The target was an ArsR family transcriptional regulator from Gammaproteobacteria.

Target sequence (residues cited without a prefix): MELETVAKVLKELGHPVRLKVYKEITKAGYTGIPVGDIQAKVNIPASTLTHHISALVSAKLVKQRRVGRVLFCAIEYGALEAVIEYLTSECCINEQPTDQ

Starting antibody Fv (heavy chain H: and light chain L:, each numbered sequentially): VH: QVQLVQSGAEVKKPGSSVKVSCKASGGSVSEYEIGWVRQAPGQGLEWVGSVFELYGMRNYARKFQGRVTITADKSSNIAYMELTSLRFEDTAVYYCARKDHQWETSTDVSNNDGMDVWGQGTTVTVSS VL: QSALTQPPSASGSPGQSVTISCTGTYNDPDLMNSVSWYQQHAGKVPKLMIFEVSKRASGVPDRFSGSKSGNTASLTVSGLQAEDEADYYCSSLGDDGNTTVFGGGTKLTVL

Structure prediction before any mutation:
Amino acid sequence: MELETVAKVLKELGHPVRLKVYKEITKAGYTGIPVGDIQAKVNIPASTLTHHISALVSAKLVKQRRVGRVLFCAIEYGALEAVIEYLTSECCINEQPTDQ
Amino acid sequence: QVQLVQSGAEVKKPGSSVKVSCKASGGSVSEYEIGWVRQAPGQGLEWVGSVFELYGMRNYARKFQGRVTITADKSSNIAYMELTSLRFEDTAVYYCARKDHQWETSTDVSNNDGMDVWGQGTTVTVSS
Amino acid sequence: QSALTQPPSASGSPGQSVTISCTGTYNDPDLMNSVSWYQQHAGKVPKLMIFEVSKRASGVPDRFSGSKSGNTASLTVSGLQAEDEADYYCSSLGDDGNTTVFGGGTKLTVL
């Protein structure tokens, strides 16, 4: 995962309300959660919720599908996993050996 | 590759009921919207109803409300359509078909996918 | 329940283009964004050709294309071939947004 992509994911998650939205979607699991149910749990205006979900989708953190009138959101786990790998990889590769 | 295989032809009397089965292979019947479409001889396609078992969603065309029950059984991987109080005009080929509502990672989530996998059809003949 | 209206027939010569219309009577023209097109040869099961107005199903040649304007969706078949002779059906969500409706079908004849 490229540096710019990692930075975008972290930037989008760095918003407290949006992180709350993300957590409600995470709790729903792989089957997803209707947008109306997210709104009820987070208790914010619909237009505000739409903005936050759009940001999460743009960052590849959330995926959506429509079934009739219902729009479901679910976590796109690959992006978050790649960010975690980016942050934790290459630990200590420049550490100098000691002579002892 | 998902496949849908339906039960065999049925001959029924007016006033009776029919239950058509639709067995899925290569995928789980509970994870798709399974629709039922019929076609009377020489006529067009007519939507009967659908089930999306994963979400507990069931929808029926108004014409069939009260006479049709559509279910899906996860353990057997079979969807069913039961039509009661049969009439001569219910004589038709009944198809099951899958909608595979794709997850999308774009902000422009359009409407539903089409019915991309169809069963072979089950002929139901209502005759006295 | 809203209706989708298709012409009962259409025709063209090999190599020409034919357009089949599908007009809804919806109060919300955005329901036409759900339009799919199905091809059915005599005695065969229907085959999905186009979904979400303009997206081709897997394996469908690009001479089949879809579009919409307002409450009218269109299927265009270019470079007509004898094998394109079939019945064509449009479908969309019903005006409740939860059910599906089909048009009456168009018999396409290749002359």

All structures and outcomes here came from computational prediction, and none was measured in an experiment.

The first candidate was H:T107D+L:G97T+L:N98R. H:T107 had rested on the target's helical residues S54 and V57, L:G97 had formed a backbone-to-backbone hydrogen bond with R69, and L:N98 had grazed R69. It ranked worse than the starting design, which was kept. Neither H:D107 nor L:R98 held a steady contact, and L:T97 lay against R69 without the hydrogen bond. A charged aspartate may have been a poor partner for nonpolar V57, though the three swaps could not be judged separately.

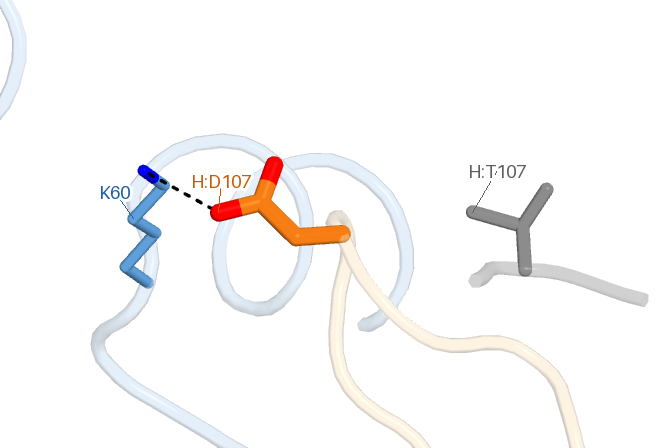
H:T107D near target K60, with the old binder laid onto the new pose, the old side chain in gray, the new one in orange and the target in blue. Here and below, any dashes link polar atoms that lie close in one sampled model; the text counts only contacts that most of the models share.

Next came H:H101Y+H:W103R+H:T107I, all in CDR-H3. H:H101 had hydrogen-bonded to R65 and the R66 backbone while touching V67. H:W103 had lain against T31, K63, Q64, R65, F72, C73 and A74, and H:T107 against S54 and V57. The candidate scored far below the start and was dropped. No reliable pose emerged. Trading a broad aromatic ring for a positive charge beside K63 and R65 was a plausible cause, but the other swaps may have contributed.

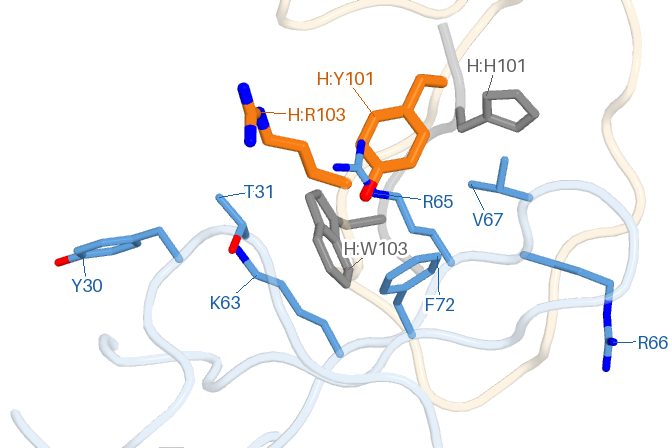
H:W103R+H:H101Y laid onto the earlier design's pose, with target T31, K63, R65, R66, V67 and F72.

H:Y55R+H:S106D+L:D96E altered three loops. In CDR-H2, H:Y55 had packed against T31, R65 and F72, with hydrogen bonds to R65 and the T31 backbone. H:S106 had brushed V57 and Q64, and the L:D96 backbone had hydrogen-bonded to R69. Predicted binding was greatly reduced, so the starting design stayed. The antibody could not be placed with confidence, leaving repulsion between H:R55 and target R65 as only one possible explanation.

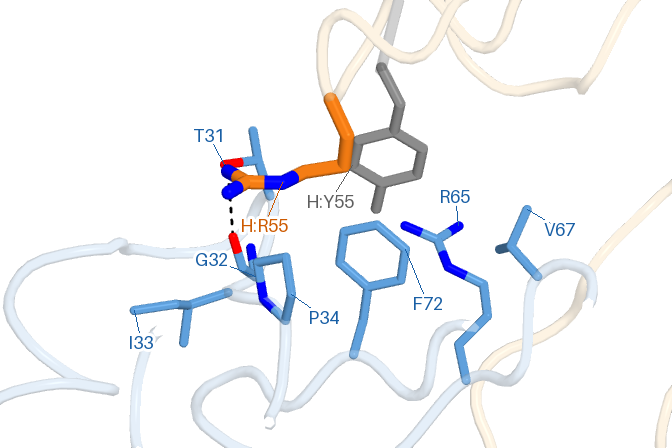
H:Y55R among target T31, R65, V67 and F72.

The single swap H:N111G removed a CDR-H3 side chain at a position that had only skimmed R66. Predicted binding was essentially unchanged, and the swap was not retained. Glycine made the same faint contact, suggesting that the asparagine had contributed little.

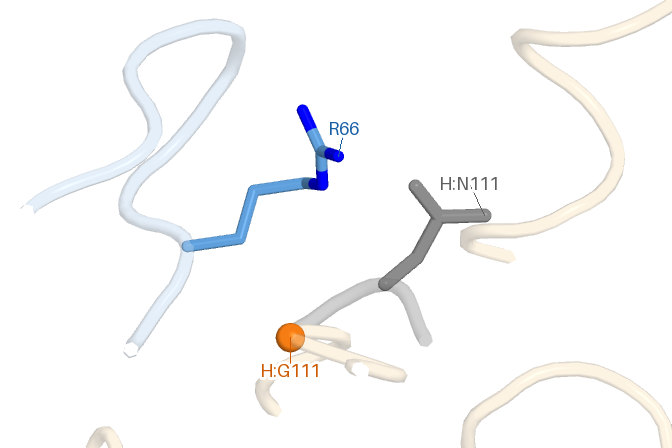
H:N111G beside target R66.

H:Q102P replaced a glutamine that sat between H:H101 and H:W103 and had made marginal contact with Q64 and R65. This candidate outperformed the start in silico and became the best design so far. Proline touched the target just as lightly, but neighboring H:H101 gained packing against R65. Because its ring restricts the backbone, proline may have held CDR-H3 in a shape that suited the target strand.

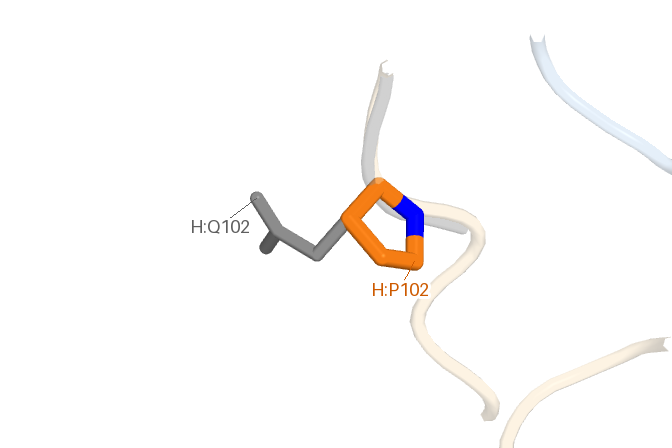
H:Q102P, with no target residue close enough to be drawn.

With H:P102 in place, H:F52Y+H:Y55F added a hydroxyl to one CDR-H2 ring and took one from another. H:F52 had rested on V67, while H:Y55 had hydrogen-bonded to T31 and R65 and packed against both, as well as F72. The pair was predicted to destabilize the complex strongly and was discarded. H:F55 still lay on R65 and F72 but lost both hydrogen bonds and its packing on T31, and H:M57 lost contact with F72. H:Y52 kept V67 and gained a hydrogen bond to R65, which apparently did not compensate.

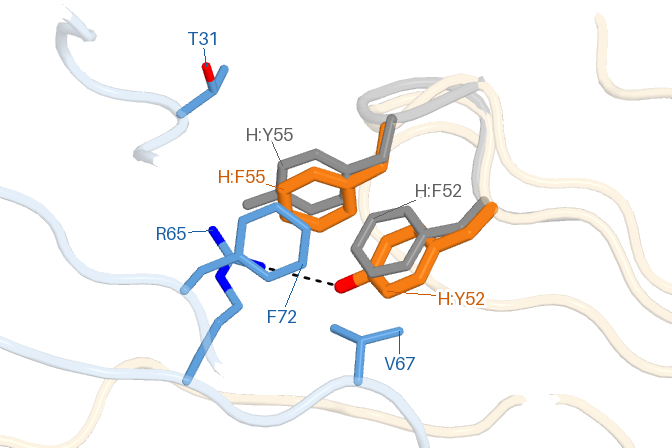
H:Y55F+H:F52Y with target T31, R65, V67 and F72.

H:S106T added a methyl group to a CDR-H3 residue at the fringe of V57 and Q64. It ranked about level with the best design so far, and serine stayed. Threonine remained at the same fringe, so the extra methyl seemed to find nothing useful to pack against.

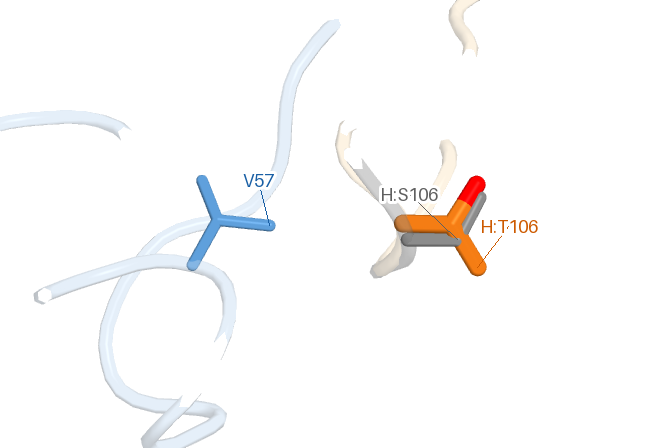
H:S106T next to target V57.

In CDR-L3, L:G97D replaced the glycine whose backbone had paired with that of R69. The candidate scored about the same as the best design so far and was not carried forward. Despite their opposite charges, L:D97 hardly touched R69. New hydrogen bonds to R69 from L:G94 and L:N98 may have offset the one that was lost.

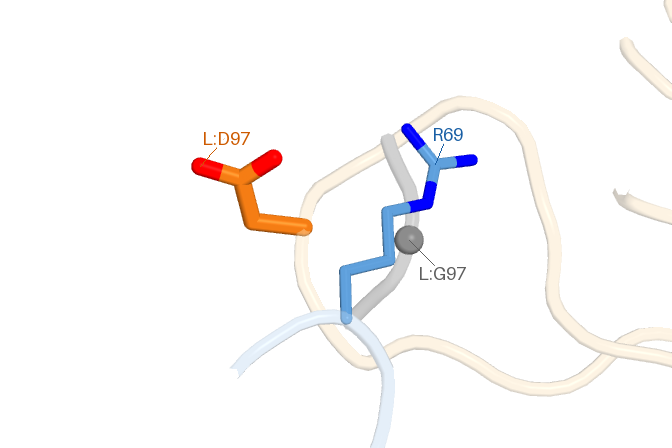
L:G97D near target R69, with the old binder laid onto the new pose.

L:L31W put a large aromatic residue into CDR-L1, where leucine had just reached R69. The ranking hardly moved, and leucine was kept. Tryptophan made no lasting contact with the target, consistent with a position outside the working interface.

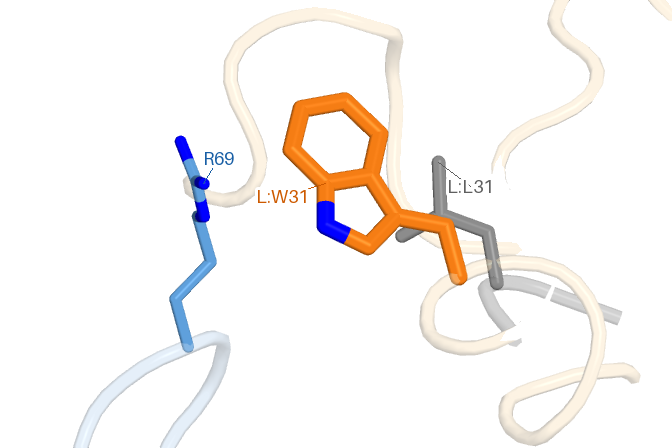
L:L31W shown with target R69.

In H:P102T+H:N112H+L:L93Q, the outgoing proline had lightly touched Q64 and R65, H:N112 had lacked a steady contact, and L:L93 had packed against G68. The combination underperformed the best design so far by a wide margin in silico and was set aside. H:T102 remained marginal, H:H112 found no stable partner, and L:Q93 only grazed G68. L:N98 gained a hydrogen bond to the R69 backbone, but H:H101 lost the R65 packing that had arrived with proline. That reversal supported a loop-shaping role for H:P102, although weaker packing at G68 could also have mattered.

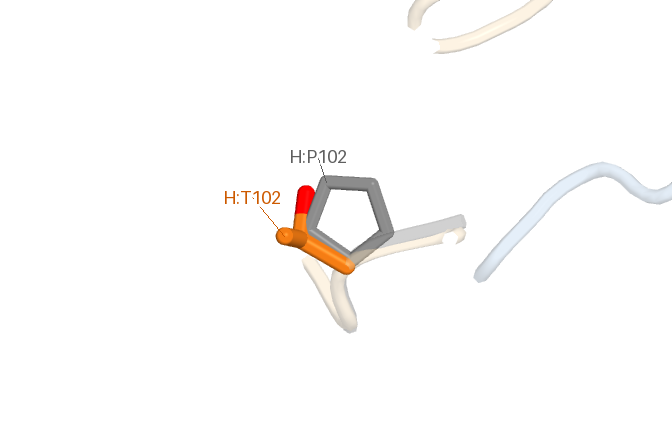
H:P102T, with no target residue within drawing distance.

H:S106M placed a long, flexible side chain where serine had brushed V57 and Q64. It scored below the best design so far and was rejected. Methionine engaged those residues no more closely, and elsewhere H:M57 lost its packing on F72. The cost may have been indirect, since the local contacts did not explain it.

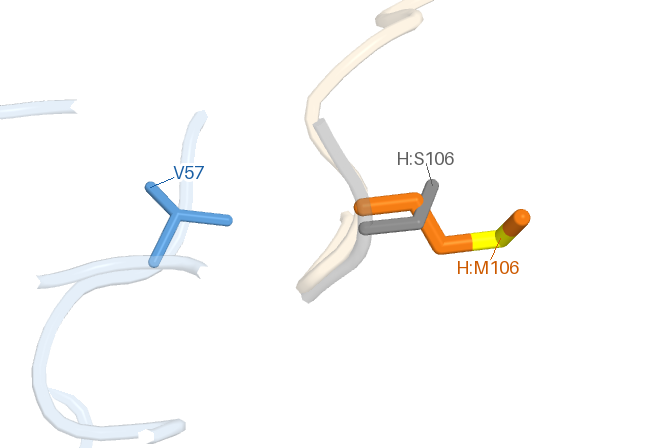
H:S106M alongside target V57.

H:Y55W+H:N111D+L:D96E enlarged the ring that had packed on T31, R65 and F72 and hydrogen-bonded to the first two. In the best design so far, H:N111 and L:D96 had only faint contacts, with R66 and R69 respectively. The candidate ranked far worse, and none of its swaps was kept. H:W55 preserved the packing and the T31 backbone bond but lost the hydrogen bond to R65. H:D111 settled against R66, L:E96 stayed peripheral, and the backbone pairing of L:G97 with R69 gave way to other CDR-L3 hydrogen bonds. Losing the R65 bond was a possible cause, shared with the H:Y55F candidate, though neither case isolated it.

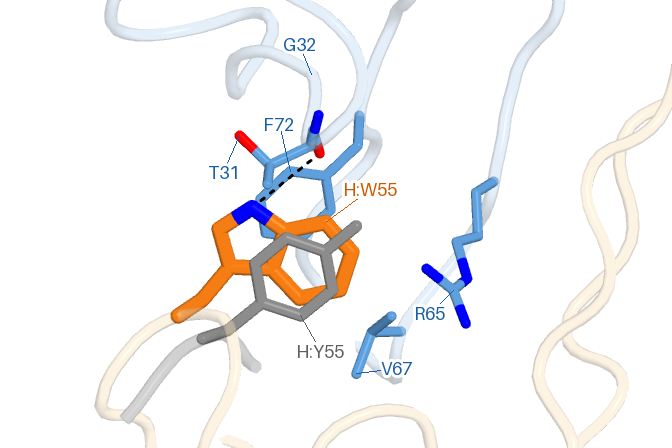
H:Y55W among target T31, G32, R65, V67 and F72.

H:F52R+L:D95E+L:G97R introduced two arginines and lengthened an acidic side chain. H:F52 had leaned on V67, L:D95 had made no consistent contact, and L:G97 had bonded to the R69 backbone. Predicted binding was sharply reduced, leaving the best design so far in place. The pose was too uncertain for contacts to be read. Added positive charge may have been unfavorable near R65, R66 and R69, and V67 would have lost a nonpolar partner.

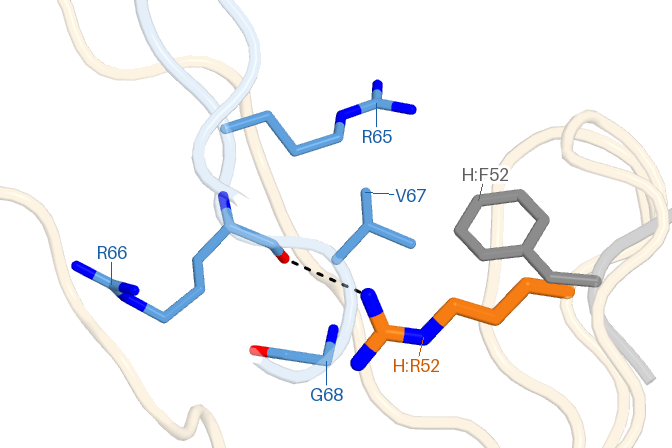
H:F52R with target R65, R66, V67 and G68.

H:Y55H+H:N111Y exchanged the tyrosine that had engaged T31, R65 and F72, along with the asparagine that had skimmed R66. The pair was predicted to stabilize the complex, and this candidate became the best design so far. H:H55 gave up the T31 contacts but kept the packing on R65 and F72 and the hydrogen bond to R65. H:Y111 now packed against R66, plausibly because an aromatic ring offers arginine a broad surface. The result fitted the idea that position 55 depended more on its bond to R65 than on the one to T31, but the gain could not be assigned to either swap alone.

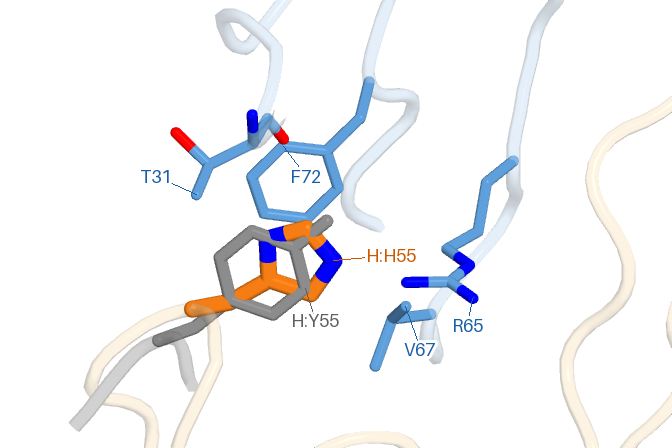
H:Y55H beside target T31, R65, V67 and F72.

H:S106H+H:V109P+H:G114A was built on that design. H:S106 had lightly touched V57 and Q64, H:V109 had packed against Q64, R65, R66 and L71, and H:G114 had no regular target contact. Predicted binding improved, and all three swaps were kept. H:P109 packed on just Q64 and L71 but added a backbone hydrogen bond to R66. Its neighbor H:D108 gained a salt bridge with R66 and a backbone hydrogen bond to Q64, while H:Y111 reached G68. H:H106 stayed marginal and H:A114 made no steady contact. Proline may have steadied this part of the loop, although its effect was not tested separately.

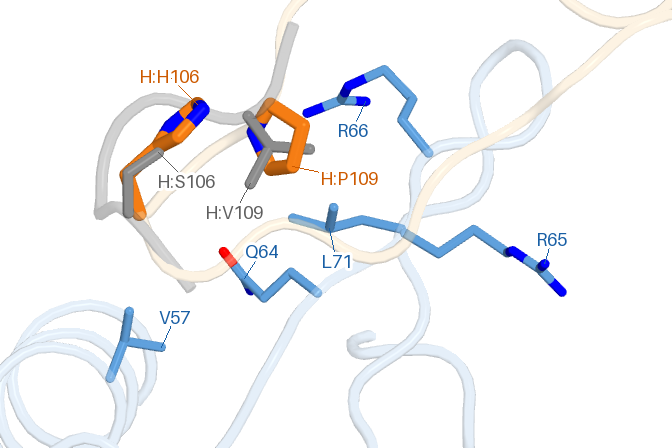
H:V109P+H:S106H with target V57, Q64, R65, R66 and L71.

The best design overall carried H:Y55H+H:Q102P+H:S106H+H:V109P+H:N111Y+H:G114A. It ranked far better than the start, and its interface was predicted with confidence.

Final sequence: VH: QVQLVQSGAEVKKPGSSVKVSCKASGGSVSEYEIGWVRQAPGQGLEWVGSVFELHGMRNYARKFQGRVTITADKSSNIAYMELTSLRFEDTAVYYCARKDHPWETHTDPSYNDAMDVWGQGTTVTVSS VL: QSALTQPPSASGSPGQSVTISCTGTYNDPDLMNSVSWYQQHAGKVPKLMIFEVSKRASGVPDRFSGSKSGNTASLTVSGLQAEDEADYYCSSLGDDGNTTVFGGGTKLTVL

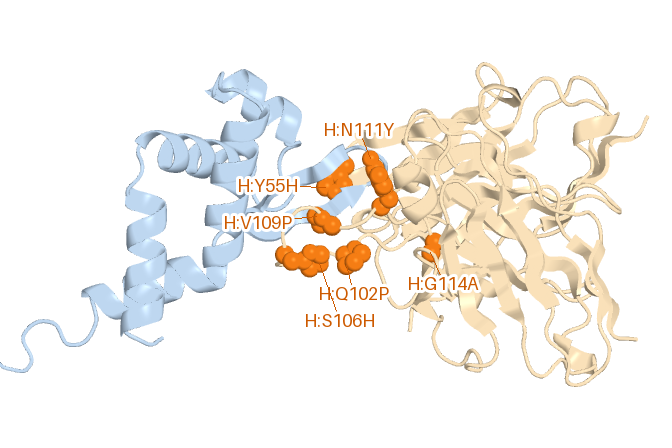
The whole final complex, with the target in pale blue, the binder in pale orange and the side chains that differ from the start as orange spheres.

Against this target, the predictions favored a CDR-H3 fitted along the strand from K63 to V67. The large aromatic H:W103 had the broadest contacts, H:H101 and H:E104 hydrogen-bonded to the strand, and the small, uncharged H:T107 met S54 and V57. Proline at H:102 helped on its own, probably by shaping the loop. Proline at H:109 and tyrosine at H:111 belonged to favorable combinations and, together with the acidic H:D108, engaged R66.

In CDR-H2, the favored designs kept nonpolar H:F52 and H:M57 on the V67 and F72 patch, and had a ring at H:55 that hydrogen-bonded to R65, either tyrosine or histidine. The light chain held the adjoining target loop through nonpolar L:L93 on G68, the L:G97 backbone on R69, and a salt bridge from L:D28 to R69.

The predictions argued against adding arginine near this positively charged surface, placing aspartate at H:107, or losing the bond between H:55 and R65, though each of these warnings came from combined swaps. Simply enlarging the fringe residues H:S106 or L:L31 in single swaps brought no predicted gain.